A nanobody against a Trm112 family protein

The surface that this nanobody covers on a Trm112 family protein from Nitrososphaerota is largely nonpolar. Loops rich in isoleucine, proline and leucine lie between helical segments, with a few charged and polar side chains among them.

Target sequence: MNKKMIDMLVCPIDKQFPLELHEVKSKQEAILEGVLFCSKCSRFYPIIEEIPIMLPDELRDKKQDMDFLEKNKQKLPQKIIKDAKPWHL

Starting nanobody: QVQLVETGGGLVQPGGSLKLSCAASGSIIIYYNIGWYRQAPGKQRELVATMFAGGGVISEDSVKGRFTISRDNAKNTVYLQMNSLKPEDTAVYYCNAGRYRRRRENYWGQGTQVTVSS

Predicted complex (target, then binder):
């Protein structure tokens, strides 16, 4: 995901702008891994291999999301790891 | 495997309009981030517009207000409506479908030529 995209992205559920960007791995202007977080509904949206996964809850992959949170639990804020929606650790 | 086929390119005068189509097969495109990219001769491929699976749309500053991305789910097709075309819009236009679900998926069409010239 290009970092400039954050200025145009809204929460797919409630249209909140801006989303919080939490970078886990970046290279120049590209975010390879990270989280887009909605402060209004507390949903998190992973960025994996540069791809933002901005899906409604029913289309999310729970195992993939839980594996992602476990992998990155030391690099992300507790409000995401312990309290985010649709699920958390 | 997803296959993408772009159509709708052609020769048009400055100020004219074209509508590009990206027809997909092999999967339902509503689960994908769909992007239009363009490449002019001797230049790098650049993003034109993206529709995210969740419905958000972004576009490059140079095309804002002139280009509109849309989707027809029944036809499994994404469109790029191009208005007020300029000579600098001349390029091969490519459709891209991307998502991450257990693995990275990234598919490209063959491209369609758009030429804006007097």
């Amino acid at each position: 995901m290009n970092k400039k995209m954050i200025d145009m992205l809204v929460c797919p559920i409630d249209k909140q702008f801006p989303l919080e960007l939490h970078e886990v791995k970046s290279k120049q202007e590209a975010i390879l891994e990270g989280v887009l977080f909605c402060s209004k509904c507390s949903r998190f949206y992973p960025i994996i291999e540069e791809i933002p996964i901005m899906l409604p809850d029913e289309l999310r992959d729970k195992k993939q999301d839980m594996d992602f949170l476990e992998k990155n639990k030391q690099k992300l804020p507790q409000k995401i790891i312990k309290d985010a929606k649709p699920w958390h650790l | 495997q997803v296959q993408l086929v772009e159509t709708g390119g052609g020769l048009v005068q400055p100020g004219g309009s074209l509508k590009l189509s990206c027809a997909a097969s092999g999967s339902i495109i509503i689960y994908y981030n769909i992007g239009w990219y363009r490449q002019a001769p001797g230049k790098q491929r650049e993003l034109v517009a993206t529709m995210f699976a969740g419905g958000g749309v972004i576009s490059e500053d140079s095309v804002k207000g002139r280009f509109t991305i849309s989707r027809d789910n029944a036809k499994n097709t994404v469109y790029l409506q191009m208005n007020s075309l300029k000579p600098e819009d001349t390029a091969v236009y490519y459709c891209n479908a991307g998502r991450y679900r257990r693995r990275r998926e990234n598919y490209w069409g063959q491209g369609t030529q758009v030429t804006v010239s007097s």

Every structure here, and every gain, loss or lack of change, is computed rather than measured. Numbering runs sequentially along each chain, without an antibody scheme, and residues belong to the binder unless marked as the target's.

The first variant, I58V/R99Y, alters Ile58 in CDR2, which rests on target Met5 and Met8, and Arg99 in CDR3, which grazes target Ile51. It ranks far lower than the start. Val58 keeps only target Met8, and Tyr99 remains peripheral. With contacts also gained elsewhere, the size of the drop is unexplained.

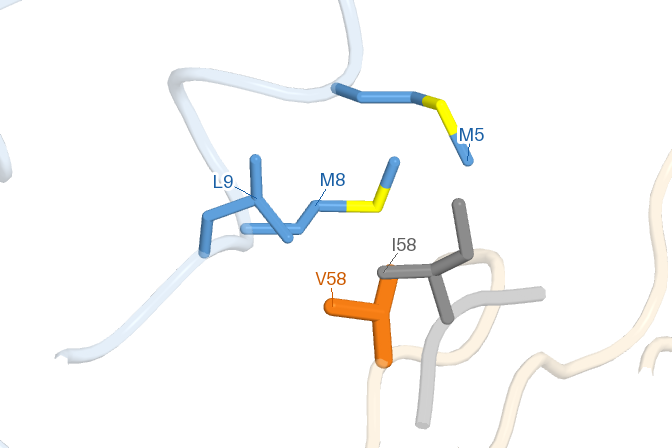
I58V beside target Met5, Met8 and Leu9, with the old side chain gray, the new one orange and target residues blue. Each close-up shows one of several predicted models, with close polar atoms joined by dashes; a bond that most other predictions lack is treated as absent in the text.

In CDR2, G54N/S59D replaces Gly54, whose backbone hydrogen-bonds to that of target Met54, and Ser59, which skims target Met8. Predicted affinity falls sharply, and no reliable pose emerges. The backbone pairing may leave little room for a side chain, though the added charge could also matter.

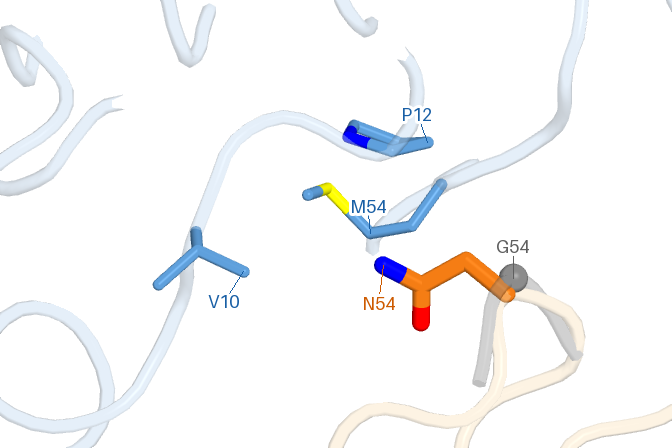
G54N with target Val10, Pro12 and Met54.

I58G/R102Y removes the Ile58 side chain from target Met5 and Met8. It also replaces CDR3's Arg102, which forms a salt bridge with target Asp61 and contacts target Lys63 and Gln64. The variant ranks higher and becomes the best design so far. Gly58 makes little contact, while Tyr102 hydrogen-bonds to target Asp61 and lies against both it and target Gln64. Ring packing may compensate for the lost charge, but neither replacement can be credited alone.

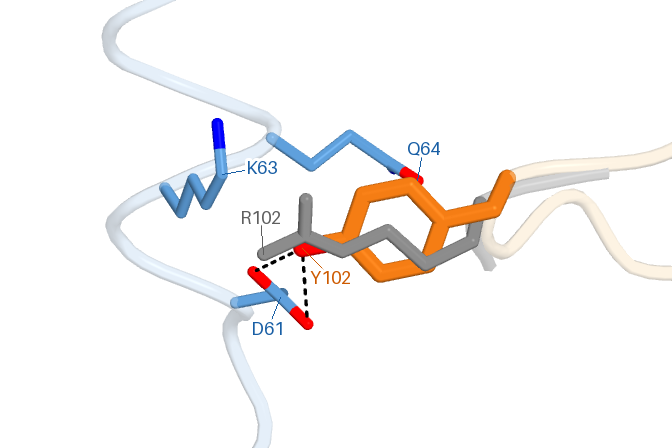
R102Y with target Asp61, Lys63 and Gln64.

On this background, I34V/A53G trims Ile34 in CDR1, which has no lasting target contact, and Ala53 in CDR2, which brushes target Met54 and Leu55. Predicted affinity is essentially unchanged, and neither replacement is kept. Both positions remain marginal, probably leaving little to lose.

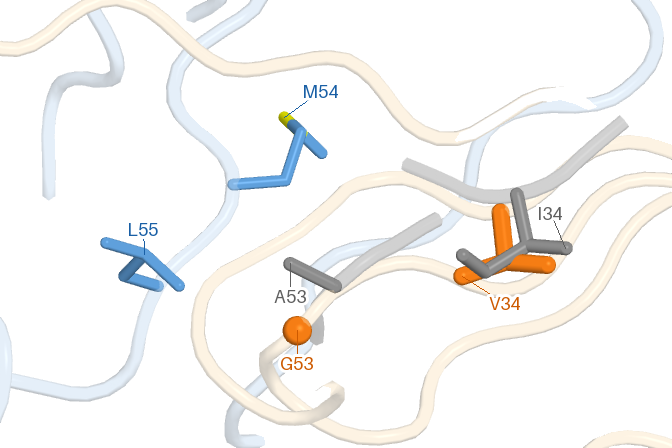
A53G and I34V with target Met54 and Leu55.

Y31L/G98V changes Tyr31 in CDR1, lying against target Leu59, and Gly98 in CDR3, which lacks a steady partner. Predicted affinity rises greatly, and both replacements join I58G/R102Y in the best design so far. Leu31 still meets target Leu59 and Val98 reaches target Ile51, although Phe52 loses target Met54. The added nonpolar contact is a plausible cause, but Leu31 may contribute too.

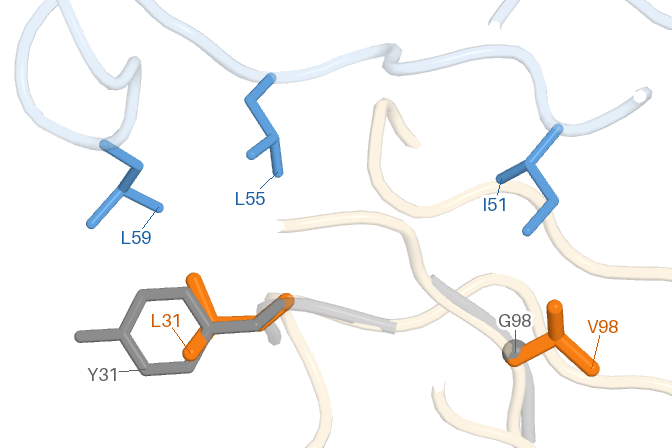
Y31L and G98V with target Ile51, Leu55 and Leu59.

Phe52 in CDR2 now spans target Met5, Met8, Leu9 and Pro52, while Tyr102 bonds to target Asp61. Changing both, as F52L/Y102F, is predicted to impair binding. Leu52 misses both methionines, and Phe102 keeps its packing but lacks the hydroxyl for that bond. Either loss could be responsible.

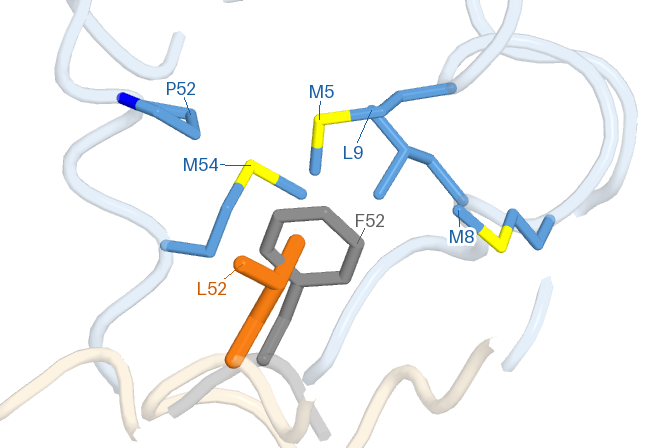
F52L with target Met5, Met8, Leu9, Pro52 and Met54.

I30L/R101L alters CDR1's Ile30, which touches target Leu59, and CDR3's Arg101, which forms a salt bridge with target Asp61. The variant ranks about level with the best design so far and is not adopted. Leu30 makes only glancing contacts, Leu101 leans on the aspartate, and Glu60 gains a salt bridge to target Lys4. The original contacts seem dispensable, unless this bridge compensates.

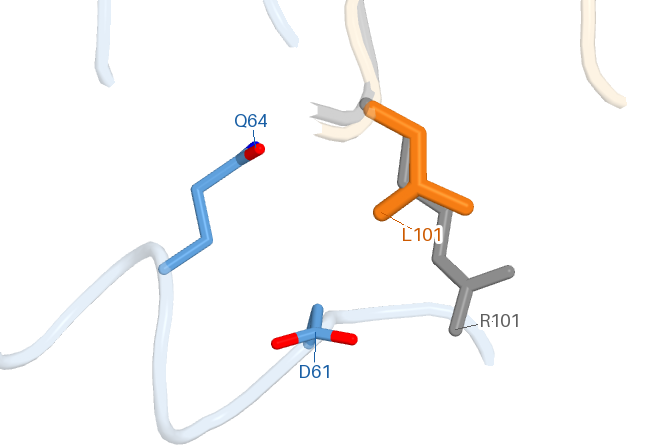
R101L with target Asp61 and Gln64.

Asn33 in CDR1 hydrogen-bonds to the backbone of target Pro52. N33H/Y102R replaces it along with the tyrosine on target Asp61 and Gln64, and underperforms in silico. His33 retains the bond and adds packing, and Arg102 restores its salt bridge, but Ile30 loses target Leu59 and Phe52 loses target Pro52. The bulkier histidine may displace its neighbours.

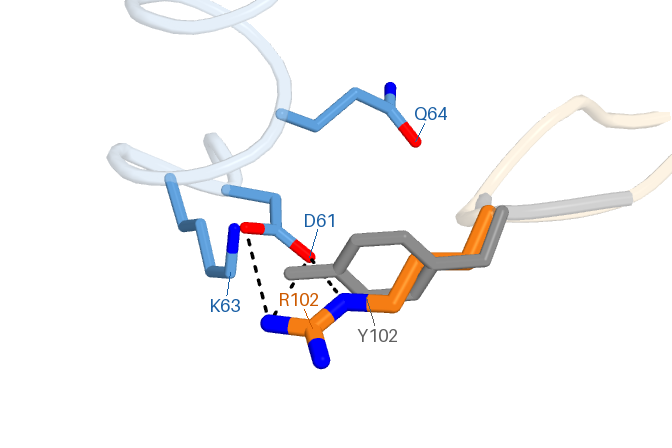
Y102R with target Asp61, Lys63 and Gln64.

N33M/G54I puts nonpolar side chains at the positions bonded to the backbone of target Pro52 and Met54. Predicted affinity is much lower. Both hydrogen bonds disappear, and Ile54 instead meets target Pro12 and Pro56. Nonpolar contact seems a poor substitute for satisfying these polar backbone groups.

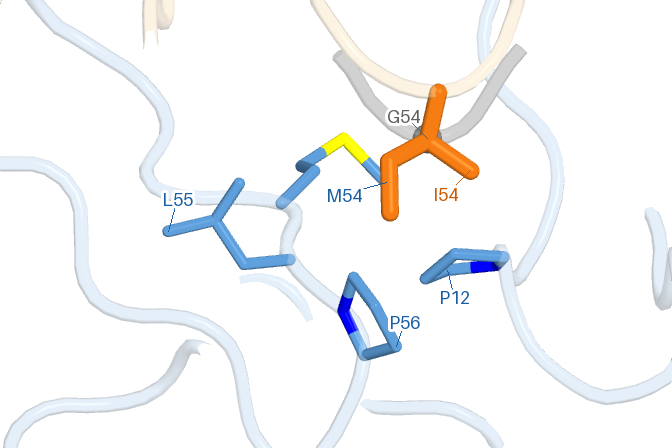
G54I with target Pro12, Met54, Leu55 and Pro56.

N33Y/T50I exchanges the asparagine bonded to target Pro52 and CDR2's Thr50, which just reaches target Met8. This variant ranks far lower. Tyr33 loses the bond, and Ile50 has no stable contact. Tyr32 gains packing while Ile30, Leu31 and Arg101 lose interactions, suggesting that the large ring shifts the interface.

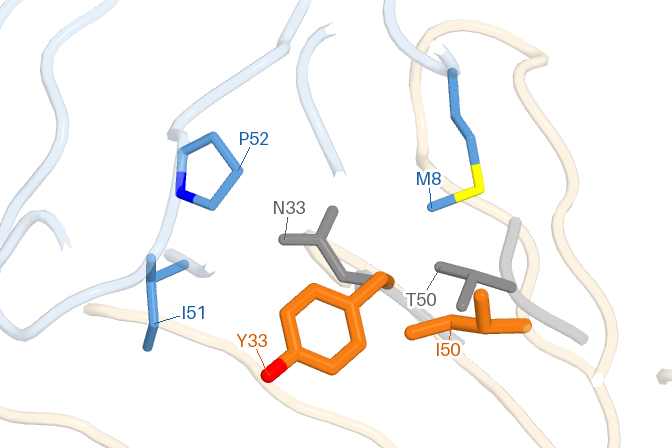
N33Y and T50I with target Met8, Ile51 and Pro52.

With I30M/Y102R, which changes the isoleucine on target Leu59 and the tyrosine on target Asp61 and Gln64, predicted affinity holds about steady, and the pair is not retained. Met30 touches only lightly, and Arg102 pairs with target Asp61. Arginine and tyrosine thus appear comparable here, pointing to His33 as the likelier liability in N33H/Y102R.

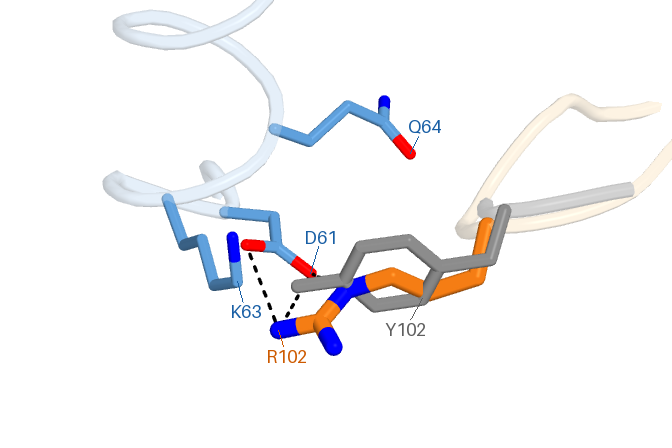
Y102R beside target Asp61, Lys63 and Gln64.

G58N/Y102D replaces Gly58, at the fringe of target Met8, and the tyrosine bonded to target Asp61. It is predicted to impair binding severely, and the complex cannot be modelled with confidence. Repulsion between the aspartates is plausible, although Asn58 may share the blame.

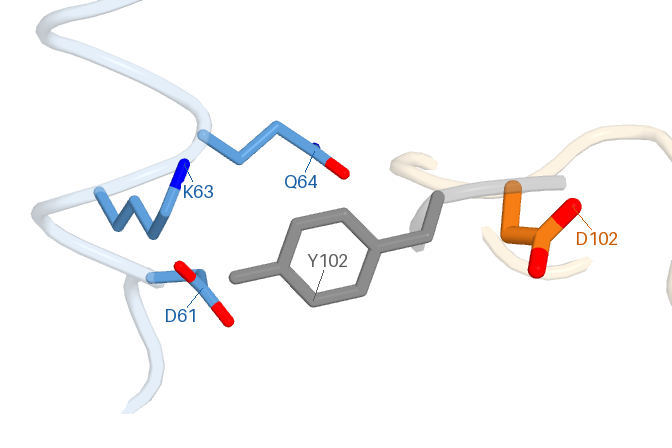
Y102D, laid onto the earlier design's pose, with target Asp61, Lys63 and Gln64.

G56L/R101W enlarges CDR2's Gly56, which skirts target Met8 and Val10, and replaces the arginine paired with target Asp61. Predicted affinity falls. Leu56 nestles against target Leu9 and Val10, and Trp101 hydrogen-bonds to the aspartate. These contacts do not explain the decline; the loop may need glycine's flexibility.

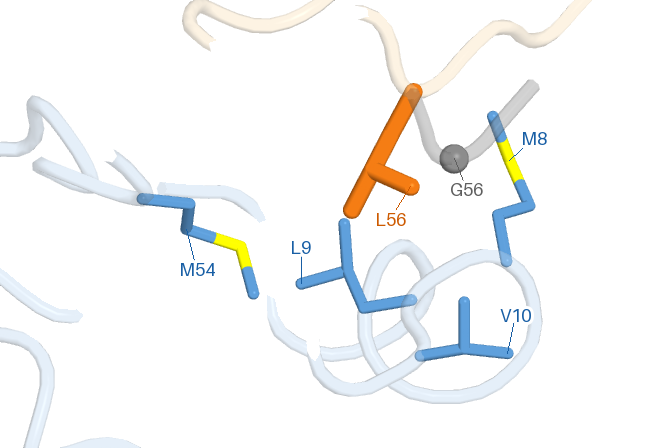
G56L with target Met8, Leu9, Val10 and Met54.

F52Y/G56L combines the same glycine replacement with a hydroxyl on the ring covering target Met5, Met8, Leu9 and Pro52. It ranks lower than the best design so far. Tyr52 loses target Met8, while Leu56 contacts target Val10, Pro12 and Met54. Two declines sharing Leu56 cast suspicion on it without isolating it.

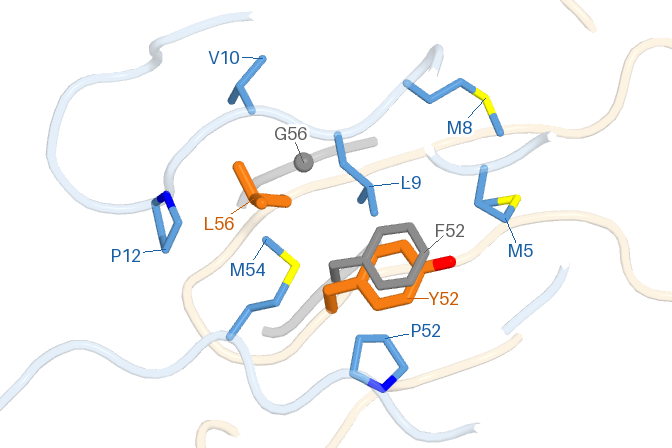
F52Y and G56L with target Met5, Met8, Leu9, Val10, Pro12, Pro52 and Met54.

N33Q/R101S lengthens the amide bonded to target Pro52 and removes the charge facing target Asp61. The variant underperforms badly in silico. Gln33 fails to bond, Ser101 merely brushes target Gln64, and Tyr100 loses target Ile51. Since losing the salt bridge was tolerated earlier, asparagine's exact reach probably matters more.

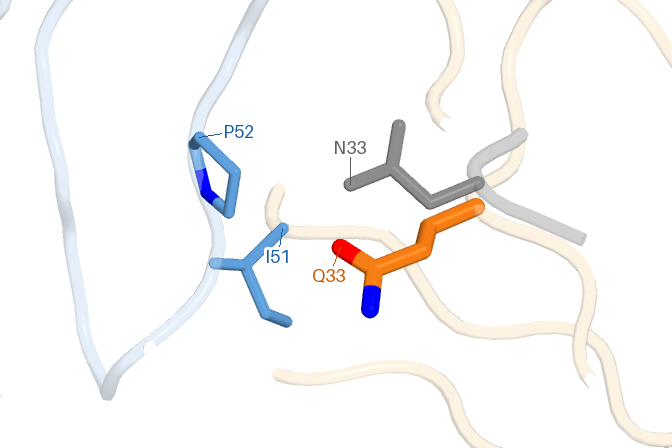
N33Q with target Ile51 and Pro52.

I30E/R101H revisits the partners of target Leu59 and Asp61. Predicted affinity scarcely moves, and the best design so far stands. Glu30 still lies against the leucine, and His101 hydrogen-bonds to the aspartate. Both positions appear to accept varied chemistry.

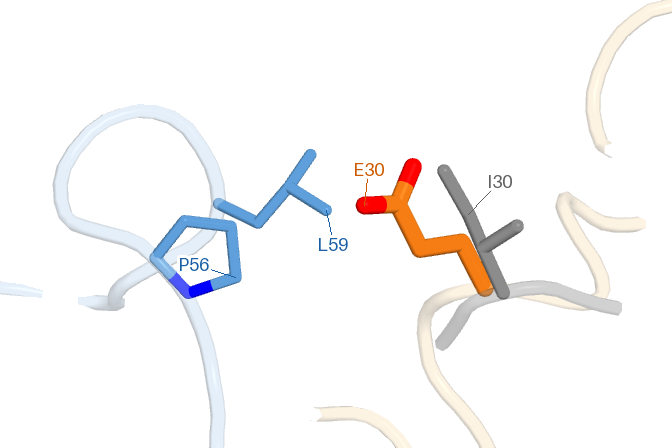
I30E with target Pro56 and Leu59.

L31M/V98I makes conservative replacements against target Leu59 and Ile51, respectively. It ranks about the same and is not carried forward. Met31 touches more loosely, while Ile98 preserves its contact, suggesting some latitude among nonpolar side chains.

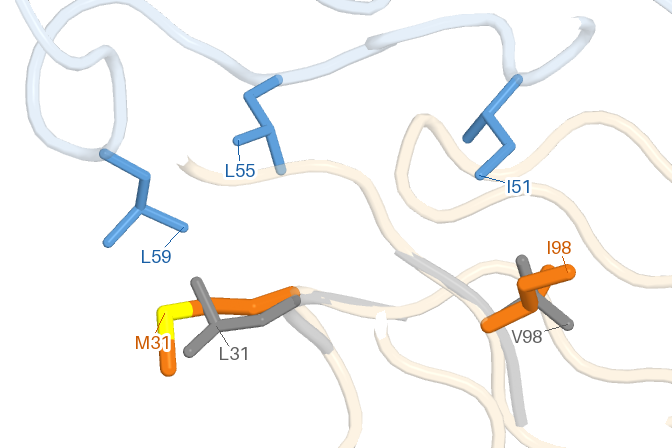
L31M and V98I with target Ile51, Leu55 and Leu59.

F52S/Y100F removes the ring on target Met5, Met8, Leu9 and Pro52, and the hydroxyl of CDR3's Tyr100, which sits among target Ile48, Glu49, Ile51, Ile53 and Gln64. Predicted affinity falls steeply. Phe100 keeps all those neighbours, whereas Ser52 contacts only target Met54, so the missing ring is the likelier cause.

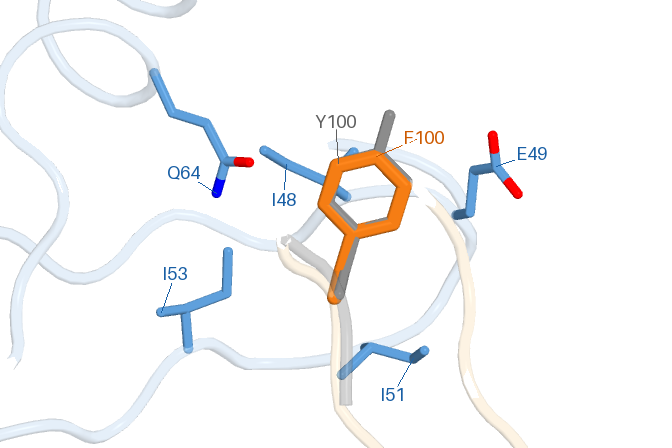
Y100F with target Ile48, Glu49, Ile51, Ile53 and Gln64.

The best design overall carries Y31L/I58G/G98V/R102Y. It ranks far higher than the start, and its interface is predicted with confidence.

Final nanobody: QVQLVETGGGLVQPGGSLKLSCAASGSIIILYNIGWYRQAPGKQRELVATMFAGGGVGSEDSVKGRFTISRDNAKNTVYLQMNSLKPEDTAVYYCNAVRYRYRRENYWGQGTQVTVSS

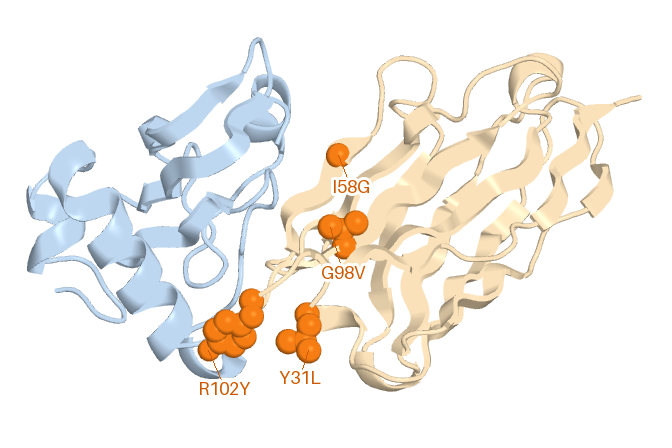
The final complex, target pale blue and binder pale orange, with side chains that differ from the start as orange spheres.

Against this target, the predictions favor precise backbone hydrogen bonds surrounded by nonpolar packing. Asn33 and Gly54 supply the bonds, to target Pro52 and Met54. Phenylalanine at 52 covers the patch around target Met8, and an aromatic ring at 100 covers the target's isoleucines. Medium-sized nonpolar residues suit 31 and 98, facing target Leu59 and Ile51. Position 102 takes tyrosine or arginine, both able to donate a hydrogen bond to target Asp61, and glycine serves at 58. Positions 30 and 101 are permissive.

Although the evidence comes from paired replacements, the predictions argue against larger residues at 33, side chains at 54 or 56, loss of the ring at 52, and a negative charge at 102.